# Side Chains at the Interface Between a Nanobody and a FAT Domain-Containing Protein

The target is a FAT domain-containing protein from the flatworm *Macrostomum lignano*; the sequence shown may be one domain of it.

Target sequence: MSCNQLELDNDCRSHSLPSGVWADALIQLEVTNRMPYNSLLAWYRRALSCCPYSVRLWCQLADCQLRRGAPWPAVRDTLDAALNSGLHSESDLALLDAKLRFCAAVYFYRNLLETKRH

Starting nanobody, numbered straight along the chain, as is the target: QVQLVESGGGLVQAGGSLKVSCAASGRTFSKYDMAWFRQAPGKEREFVSGITTGGFPFYADSVKGRFTISRDNTKNTVSLQMDSLKPEDTAVYYCAARRSGRRNINRPESYDYWGQGTQVTVSS

A model of the two together, with the target as the first chain:
Amino acid sequence: MSCNQLELDNDCRSHSLPSGVWADALIQLEVTNRMPYNSLLAWYRRALSCCPYSVRLWCQLADCQLRRGAPWPAVRDTLDAALNSGLHSESDLALLDAKLRFCAAVYFYRNLLETKRH
Amino acid sequence: QVQLVESGGGLVQAGGSLKVSCAASGRTFSKYDMAWFRQAPGKEREFVSGITTGGFPFYADSVKGRFTISRDNTKNTVSLQMDSLKPEDTAVYYCAARRSGRRNINRPESYDYWGQGTQVTVSS
Repeated sequence: MSCNQLELDNDCRSHSLPSGVWADALIQLEVTNRMPYNSLLAWYRRALSCCPYSVRLWCQLADCQLRRGAPWPAVRDTLDAALNSGLHSESDLALLDAKLRFCAAVYFYRNLLETKRH
Repeated sequence: QVQLVESGGGLVQAGGSLKVSCAASGRTFSKYDMAWFRQAPGKEREFVSGITTGGFPFYADSVKGRFTISRDNTKNTVSLQMDSLKPEDTAVYYCAARRSGRRNINRPESYDYWGQGTQVTVSS
């Protein structure tokens, strides 16, 4: 078990880790531990239950979903939940909106390329 | 149009548990964010819990860890399991619905459809 996995295991007892610690640990779990997608998604849901206002964690989950080939509705639902988390900053809302538009464009291009092959 | 009917309210002792449910009409239930609000006499209606169409739950700080929201798209219901109830949880609980794609699930102004409410009373 990596150092970051041990930190997450210890957090199971407290629920008070800062969002930055969650974000760094989850990147390490994806990269170094080659964690299966469903297990990684469960850890993200746990992190976001603790830190629902972290724009970084929401965007990081969306990026993870993109890397793992999740269908568009999964990514859309993630960013919809982020916009619902009670974020109050105009700059945070703008970042989330920009992320949503970026992800939508990625899926639009993927679909366009598939249509041209047929 | 969406019609919402709450059920499951009642009188319960402090520390007890109660489950309230909301039945929604219509085949498009799965396209609605669902929420519970509550209102005590003389107070403003306040957000309790919400659940997006994608199943992401949100909770007011005052109920986190004690309440659990869930939805069943096959039965067109949303439920709120309320554990470790306190006298300050006494209120009329309202089910609310809105189309997805809106922001800030905790804003009552963003909800288009409301139930009639169910009374929850927690005695000391």

Every structure and every binding outcome described here is computed; none has been measured in a laboratory.

## CDR2 and CDR3 over the target's helices

The first round makes three swaps at once: Thr52→Arg in CDR2, with Gly101→Thr and Arg103→Lys in CDR3. The sequence containing them is predicted to bind the target far more loosely than the parent sequence, which therefore stays as it is. In the parent, Thr52 rests against the target's Asn84, Gly101 only grazes Asp80, and Arg103 lies against Leu83 while forming a salt bridge with Asp97. The model finds no dependable placement for the variant, so its new contacts cannot be read. Lysine keeps the positive charge of arginine, so loss of charge at position 103 is not the explanation. The contacts do not say which of the three swaps does the harm.

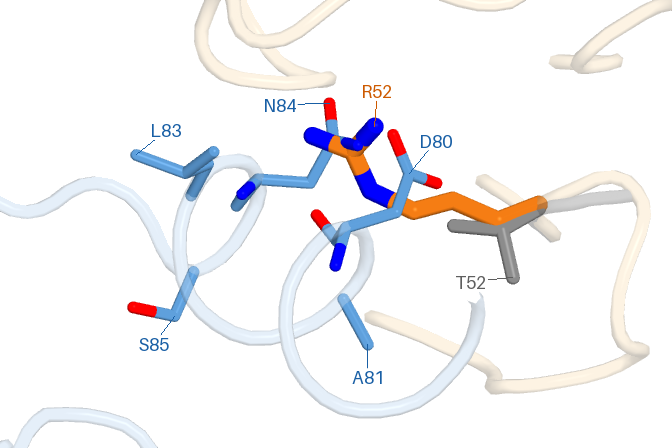
The Thr52→Arg swap laid onto the earlier design's pose, with the old side chain in gray, the new one in orange and target residues Asp80, Ala81, Leu83, Asn84 and Ser85 in blue. In every panel, a dashed line is a polar contact in that particular model; some don't hold up in repeat predictions, and the text doesn't count them.

The next round changes a single CDR2 residue, Phe56→Ser. If this swap is introduced, the predicted verdict for binding is severe impairment, and the parent sequence is kept. Phe56 sits among five target residues: Arg45, Trp58, Asp77, Thr78 and Ala81. Serine is small and polar, and it has no ring to fill that space. This probably explains the loss, and because the swap is made alone, the loss belongs to it. The variant's own position on the target is left unresolved.

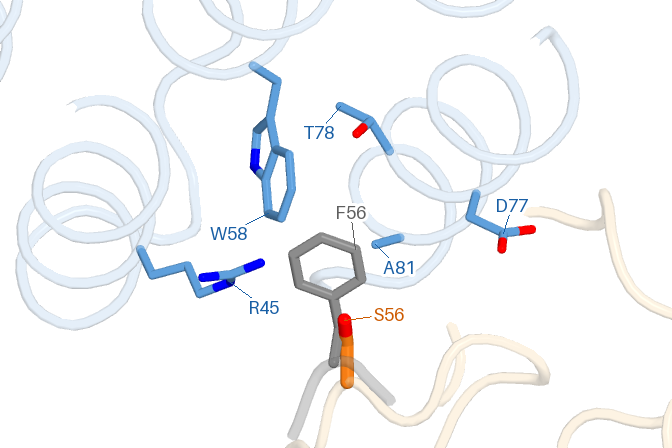
The Phe56→Ser swap beside target residues Arg45, Trp58, Asp77, Thr78 and Ala81.

Now come Gly54→Tyr and Phe58→Tyr in CDR2, together with Arg98→Leu in CDR3. Our calculations indicate that this trio strongly disfavors complex formation with the target, so none of it is carried forward. In the parent, Gly54 lies at the edge of contact with the target's Asp77, Phe58 packs against Ala81, Asn84 and Ser85, and Arg98 hydrogen-bonds to Asn84. Leucine's side chain cannot form a hydrogen bond, so losing the one to Asn84 may be part of the cost. The shares of the two tyrosines cannot be separated, and no trustworthy pose shows where they go.

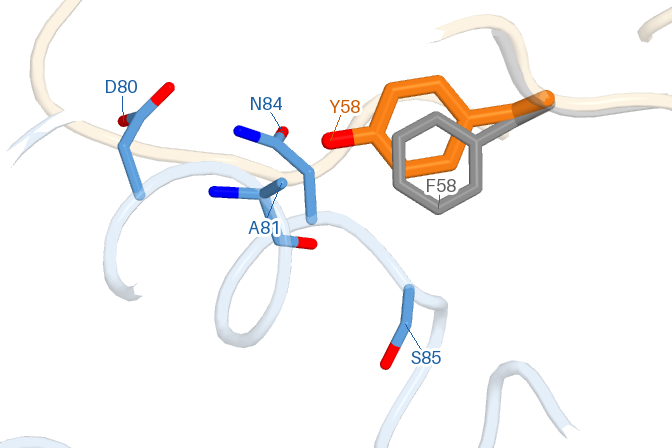
The Phe58→Tyr swap laid onto the earlier design's pose, near target residues Asp80, Ala81, Asn84 and Ser85.

Phe58→Tyr returns in different company, with Thr52→Val in CDR2 and Gly101→Tyr in CDR3. What this variant does to predicted binding, relative to the parent sequence, is reduce it greatly, and the parent stands. Two of the changes look mild on paper: valine is close to threonine in size, and tyrosine is phenylalanine plus a hydroxyl group. Glycine to tyrosine, beside the target's Asp80, is a far larger step. Still, the variant has no reliable modelled pose, and the parent's contacts do not reveal which swap matters most.

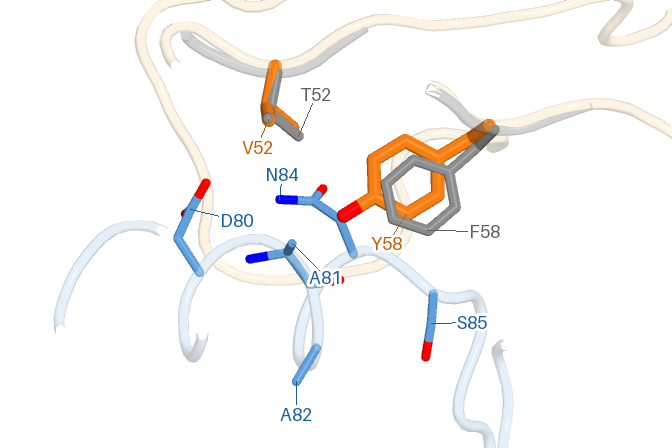
The Thr52→Val and Phe58→Tyr swaps laid onto the earlier design's pose, with target residues Asp80, Ala81, Ala82, Asn84 and Ser85.

The following round combines Phe58→Trp in CDR2 with Arg103→Phe and Asn104→Val in CDR3. Relative to the parent sequence, these swaps make the nanobody a much poorer predicted binder of the target, and they are dropped. Phenylalanine carries no charge, so it cannot replace Arg103 in the salt bridge with the target's Asp97, which likely costs something. Asn104 meets the target's Leu83 through a hydrogen bond between the two backbones, a contact that does not depend directly on its side chain. Tryptophan keeps an aromatic ring at position 58 but is larger than phenylalanine. How these effects add up is unclear, since the computed pose is not dependable.

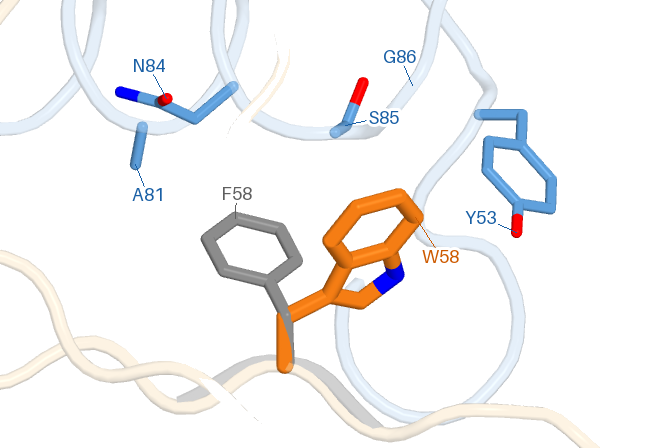
The Phe58→Trp swap laid onto the earlier design's pose, near target residues Tyr53, Ala81, Asn84, Ser85 and Gly86.

## The two CDR2 phenylalanines

Position 56 is tested again, alone, with Phe56→Leu. With this swap, the nanobody is expected to bind far less tightly, and the parent sequence remains in place. The comparison with serine is instructive. Leucine is hydrophobic, yet it too fares badly among the target's Arg45, Trp58, Asp77, Thr78 and Ala81. Greasiness alone therefore seems insufficient; the size and aromatic character of phenylalanine probably matter as well. As with serine, the variant's actual contacts stay unknown.

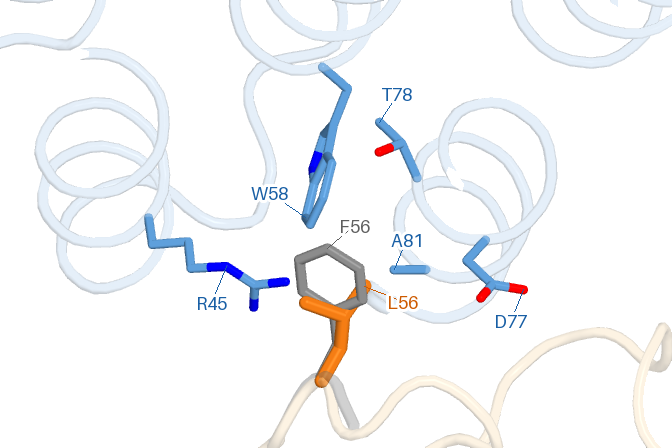
The Phe56→Leu swap laid onto the earlier design's pose, with target residues Arg45, Trp58, Asp77, Thr78 and Ala81.

Its neighbor gets the same solo treatment: Phe58→Gln. The sequence containing this swap is predicted to bind the target more loosely, a plain loss rather than a drastic one, and the parent is retained. Phe58 packs on the target's Ala81, Asn84 and Ser85. Glutamine is polar and flexible and offers no ring, so it probably packs less well there. The model gives no firm picture of the glutamine in place, but the effect itself belongs to this one position.

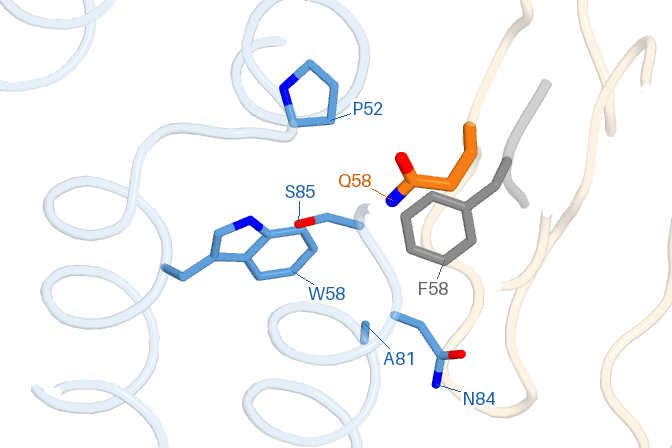
The Phe58→Gln swap near target residues Pro52, Trp58, Ala81, Asn84 and Ser85.

## The CDR2 tip and the CDR3 loop

This round brings in Gly55→Phe at the tip of CDR2, plus Arg103→Gly and Asn106→Tyr in CDR3. If all three are introduced, the predicted verdict for binding is improvement, and they become part of the parent sequence. Neither Gly55 nor Asn106 has a steady contact with the target beforehand. Afterward, Phe55 packs on the target's Arg45, and Tyr106 packs on Ser85 and Leu87. Gly103 gives up the salt bridge with Asp97 and the packing on Leu83, and is left only skirting Asn84.

The whole nanobody also shifts on the target. Gly54 now hydrogen-bonds to Arg45 through its backbone, Phe56 gains Leu48, and Phe58 trades Ala81 for Pro52. Thr52 no longer packs on Asn84, and Asp33 no longer sits near the like-charged Asp80. The new aromatic contacts may outweigh the lost salt bridge, but the swaps arrive together, so none can claim the gain.

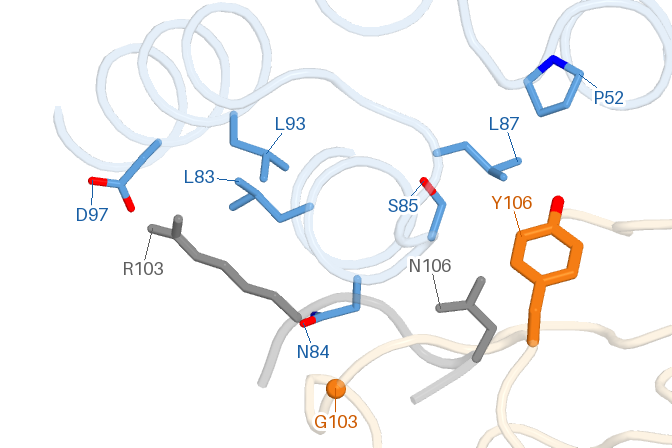
The Arg103→Gly and Asn106→Tyr swaps with target residues Pro52, Leu83, Asn84, Ser85, Leu87, Leu93 and Asp97.

Against this new parent come Thr52→Leu and Phe56→Asp in CDR2, and Gly103→Met in CDR3. Our calculations indicate that the combination strongly disfavors complex formation with the target, and it is set aside. Thr52 now packs on the target's Ala81, while Phe56 is more enclosed than before, touching Arg45, Leu48, Trp58, Leu61, Thr78 and Ala81. Aspartate would put a negative charge into these largely nonpolar surroundings, a likely source of trouble. The other two swaps may contribute, and the variant's pose is too uncertain to tell.

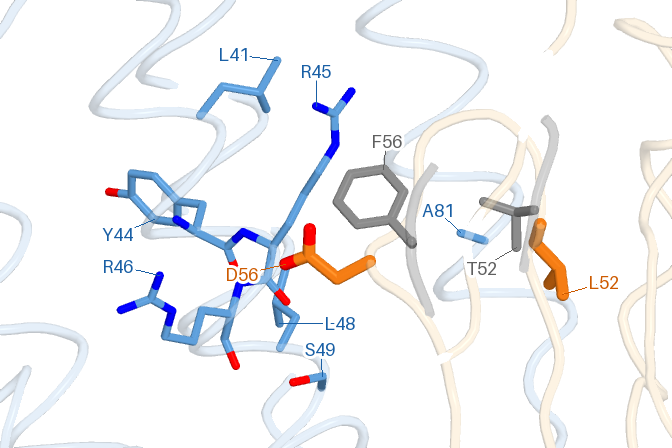
The Thr52→Leu and Phe56→Asp swaps laid onto the earlier design's pose, with target residues Leu41, Tyr44, Arg45, Arg46, Leu48, Ser49 and Ala81.

Next, Pro57→Thr in CDR2 joins Ser100→Arg and Gly101→Arg in CDR3. What this variant does to predicted binding, relative to the parent sequence, is improve it greatly, and all three swaps are carried forward. Pro57 and Gly101 had only marginal contact with the target, and Ser100 had none that was steady. Now Thr57 hydrogen-bonds to the target's Ser49, Arg100 forms salt bridges with Asp77 and Asp80, and Arg101 forms one with Asp80.

Placing positive charge beside two aspartates is a probable reason for the gain, even though Arg100 also lies close to the like-charged Arg76. Elsewhere, Tyr106 gains hydrogen bonds from its side chain to Tyr53 and to the backbone of Ser85, while the nanobody's Tyr59 loses its packing on Ser49. The credit is shared among the three swaps.

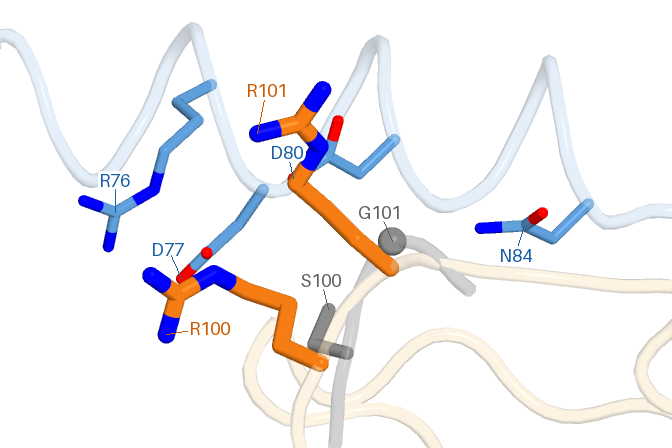
The Ser100→Arg and Gly101→Arg swaps with target residues Arg76, Asp77, Asp80 and Asn84.

Phe56→Arg is then tried by itself. Relative to the parent sequence, it makes the nanobody a much poorer predicted binder of the target, and phenylalanine stays. Arginine is long enough to reach across the site, but it brings a positive charge to a spot lined by Leu48, Trp58, Leu61 and Ala81 and already occupied by the target's own Arg45. That mismatch probably accounts for the loss, although the arginine's final position is not settled.

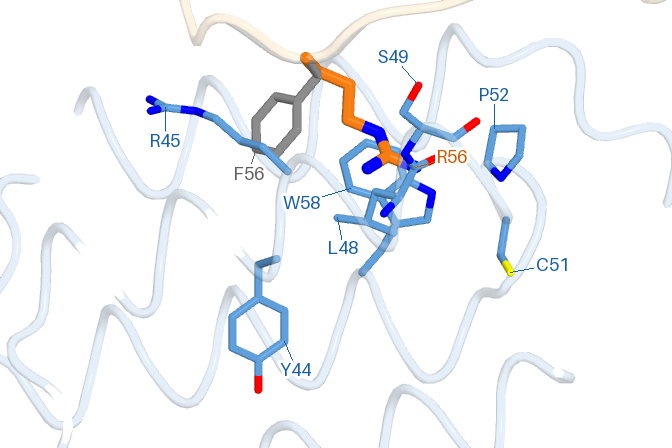
The Phe56→Arg swap laid onto the earlier design's pose, with target residues Tyr44, Arg45, Leu48, Ser49, Cys51, Pro52 and Trp58.

The round after that pairs Phe56→Leu with two CDR3 swaps, Arg102→Tyr and Tyr106→Ser. With these, the nanobody is expected to bind far less tightly, and the parent sequence is unchanged. Leucine has already failed alone at position 56 in an earlier parent. Here Tyr106 goes too, a residue that packs on the target's Ser85 and Gly86 and hydrogen-bonds to Tyr53 and to the backbone of Ser85. Serine is probably too small to replace that packing. Arg102 merely brushes Asn84, so its share is harder to guess, and the model offers no clear pose to help.

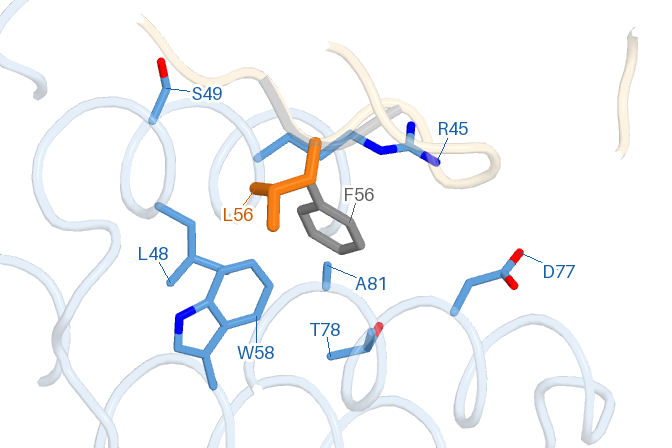
The Phe56→Leu swap laid onto the earlier design's pose, near target residues Arg45, Leu48, Ser49, Trp58, Asp77, Thr78 and Ala81.

Gly54→Val in CDR2 now comes with Arg98→Tyr and Arg102→Thr in CDR3. The sequence containing these swaps is predicted to bind the target far more loosely, so the parent persists. Gly54 uses its backbone to hydrogen-bond to the target's Arg45, whereas both arginines have only slight contact with Asn84. Valine adds a bulky side chain where there was none, which may disturb the backbone contact. That remains a guess, because three swaps are mixed and the pose is poorly defined.

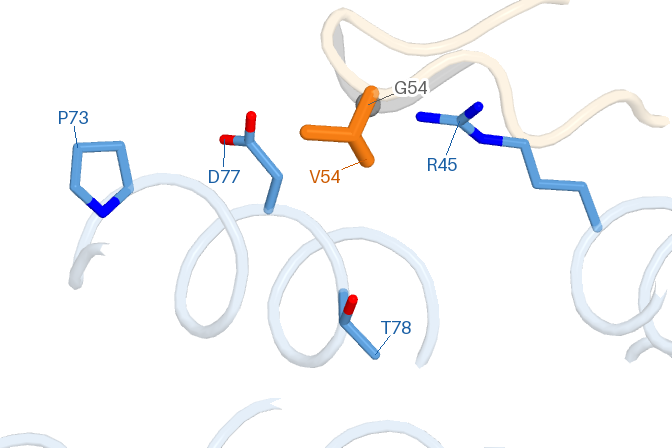
The Gly54→Val swap laid onto the earlier design's pose, with target residues Arg45, Pro73, Asp77 and Thr78.

## CDR1 and its CDR3 neighbors

Attention moves to CDR1 with one swap, Asp33→Tyr. If it is introduced, the predicted verdict for binding is improvement, and it is carried forward. Asp33 has no steady contact with the target in this parent. Tyr33 packs on the target's Asn84, and its side chain hydrogen-bonds to the backbone of Ala81. A large aromatic residue that can also hydrogen-bond seems to suit this spot, and here the gain belongs to a single swap. Around it, Arg98 regains a hydrogen bond to Asn84, Arg100 packs on Asp80 and Arg102 packs on Leu83, while Tyr106 loses its hydrogen bond to the backbone of Ser85.

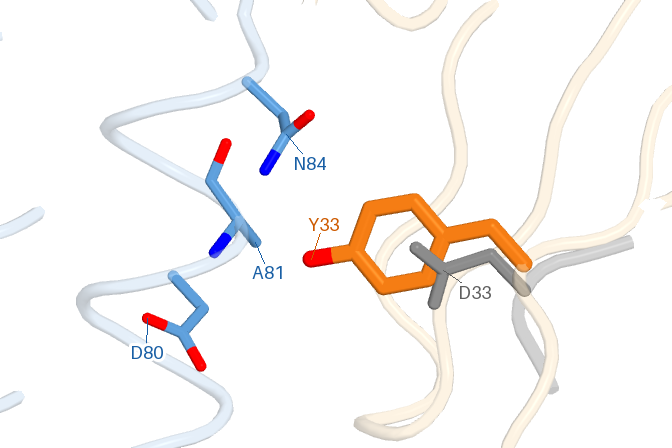
The Asp33→Tyr swap with target residues Asp80, Ala81 and Asn84.

The following variant returns position 33 to its earlier residue, Tyr33→Asp, and adds Arg100→Pro and Tyr106→Asn in CDR3. Our calculations indicate that the set disfavors complex formation with the target, a plain loss, and the parent is kept. This time the contacts can be compared. Asp33 and Pro100 have no steady contact with the target, and Asn106 barely reaches Ser85. Gone are Tyr33's contacts, Arg100's salt bridge with Asp80, and Tyr106's packing on Tyr53, Ser85 and Gly86. Thr53 and Arg98 also lose their hydrogen bonds to Asp77 and Asn84, and Asn104's new packing on Gly86 is small compensation. The lost contacts fit the poorer prediction, though not swap by swap.

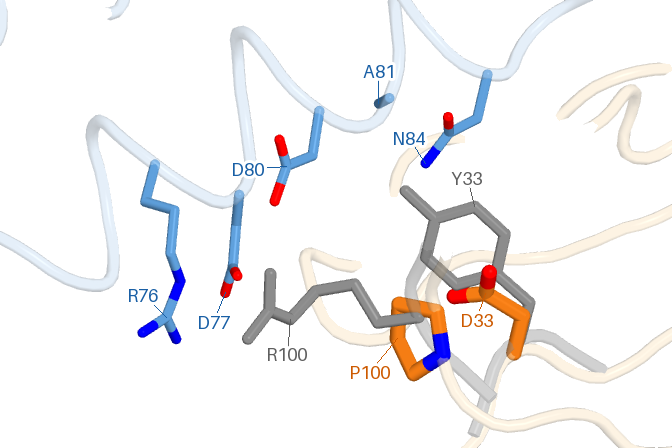
The Tyr33→Asp and Arg100→Pro swaps with target residues Arg76, Asp77, Asp80, Ala81 and Asn84.

Phe56→Asn in CDR2 is combined with Asn104→Tyr and Ile105→Leu in CDR3. What this variant does to predicted binding, relative to the parent sequence, is reduce it greatly, and it is not adopted. Asparagine is polar and smaller than phenylalanine, a likely poor fit among the target's Leu48, Trp58, Leu61 and Ala81. Asn104 has only light contact with Asn84 and Gly86, and Ile105 meets Asn84 backbone to backbone. What those two swaps add is unknown, as the variant's placement is unreliable.

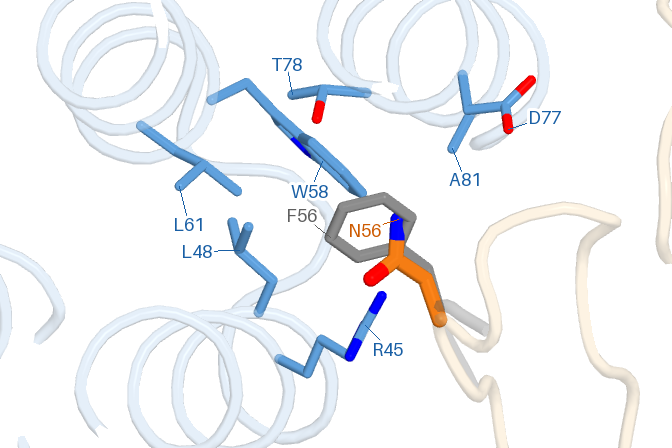
The Phe56→Asn swap laid onto the earlier design's pose, with target residues Arg45, Leu48, Trp58, Leu61, Asp77, Thr78 and Ala81.

## The assembled interface

The best design overall is the parent that emerges from the Asp33→Tyr round. It carries seven swaps relative to the start: Asp33→Tyr, Gly55→Phe, Pro57→Thr, Ser100→Arg, Gly101→Arg, Arg103→Gly and Asn106→Tyr. It is predicted to bind far better than the starting nanobody, and its modelled pose is a confident one.

Best design: QVQLVESGGGLVQAGGSLKVSCAASGRTFSKYYMAWFRQAPGKEREFVSGITTGFFTFYADSVKGRFTISRDNTKNTVSLQMDSLKPEDTAVYYCAARRRRRGNIYRPESYDYWGQGTQVTVSS

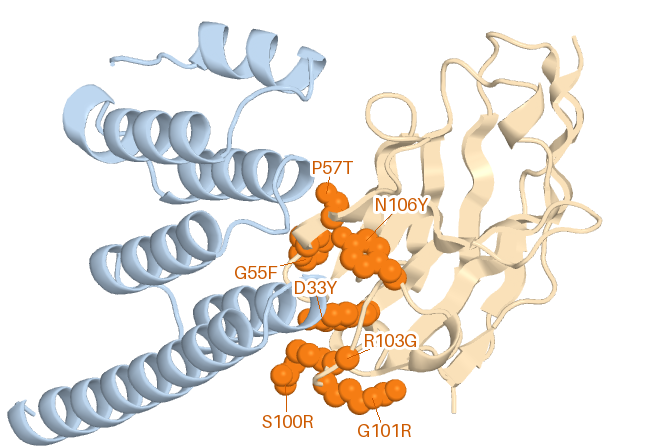
The whole complex, with the target in pale blue, the nanobody in pale orange and the side chains that differ from the start as orange spheres.

## What this target wants from a binder

The predictions favor, above all, phenylalanine at position 56, set among the target's Arg45, Leu48, Trp58, Leu61, Thr78 and Ala81. Serine, leucine and arginine each fail there alone, and aspartate and asparagine fail in combinations. Small, polar, charged or merely greasy replacements are best avoided. Phenylalanine also looks right at position 58: glutamine alone weakens predicted binding, while tyrosine and tryptophan appear only in losing combinations.

Tyrosine at position 33 is favored on its own evidence, for its contacts with Ala81 and Asn84. Arginines at positions 100 and 101 suit the acidic stretch around Asp77 and Asp80, and threonine at 57 reaches Ser49, but these three succeed together and cannot be ranked. Likewise, Phe55 and Tyr106 arrive with Gly103 as a favorable set, and replacing Tyr106 with serine or asparagine occurs only in variants that lose.

Elsewhere the advice is more tentative. Every swap tried at Thr52, Gly54, Arg98, Arg102, Asn104 and Ile105 belongs to a losing combination, so keeping these residues is the cautious choice, not a proven need. In the best model, Gly54 and Ile105 hold the target through their backbones, and Arg102 forms a salt bridge with Asp97, the partner that Arg103 once had. The predictions thus favor aromatic side chains on the packed surface and positive charge beside the aspartates.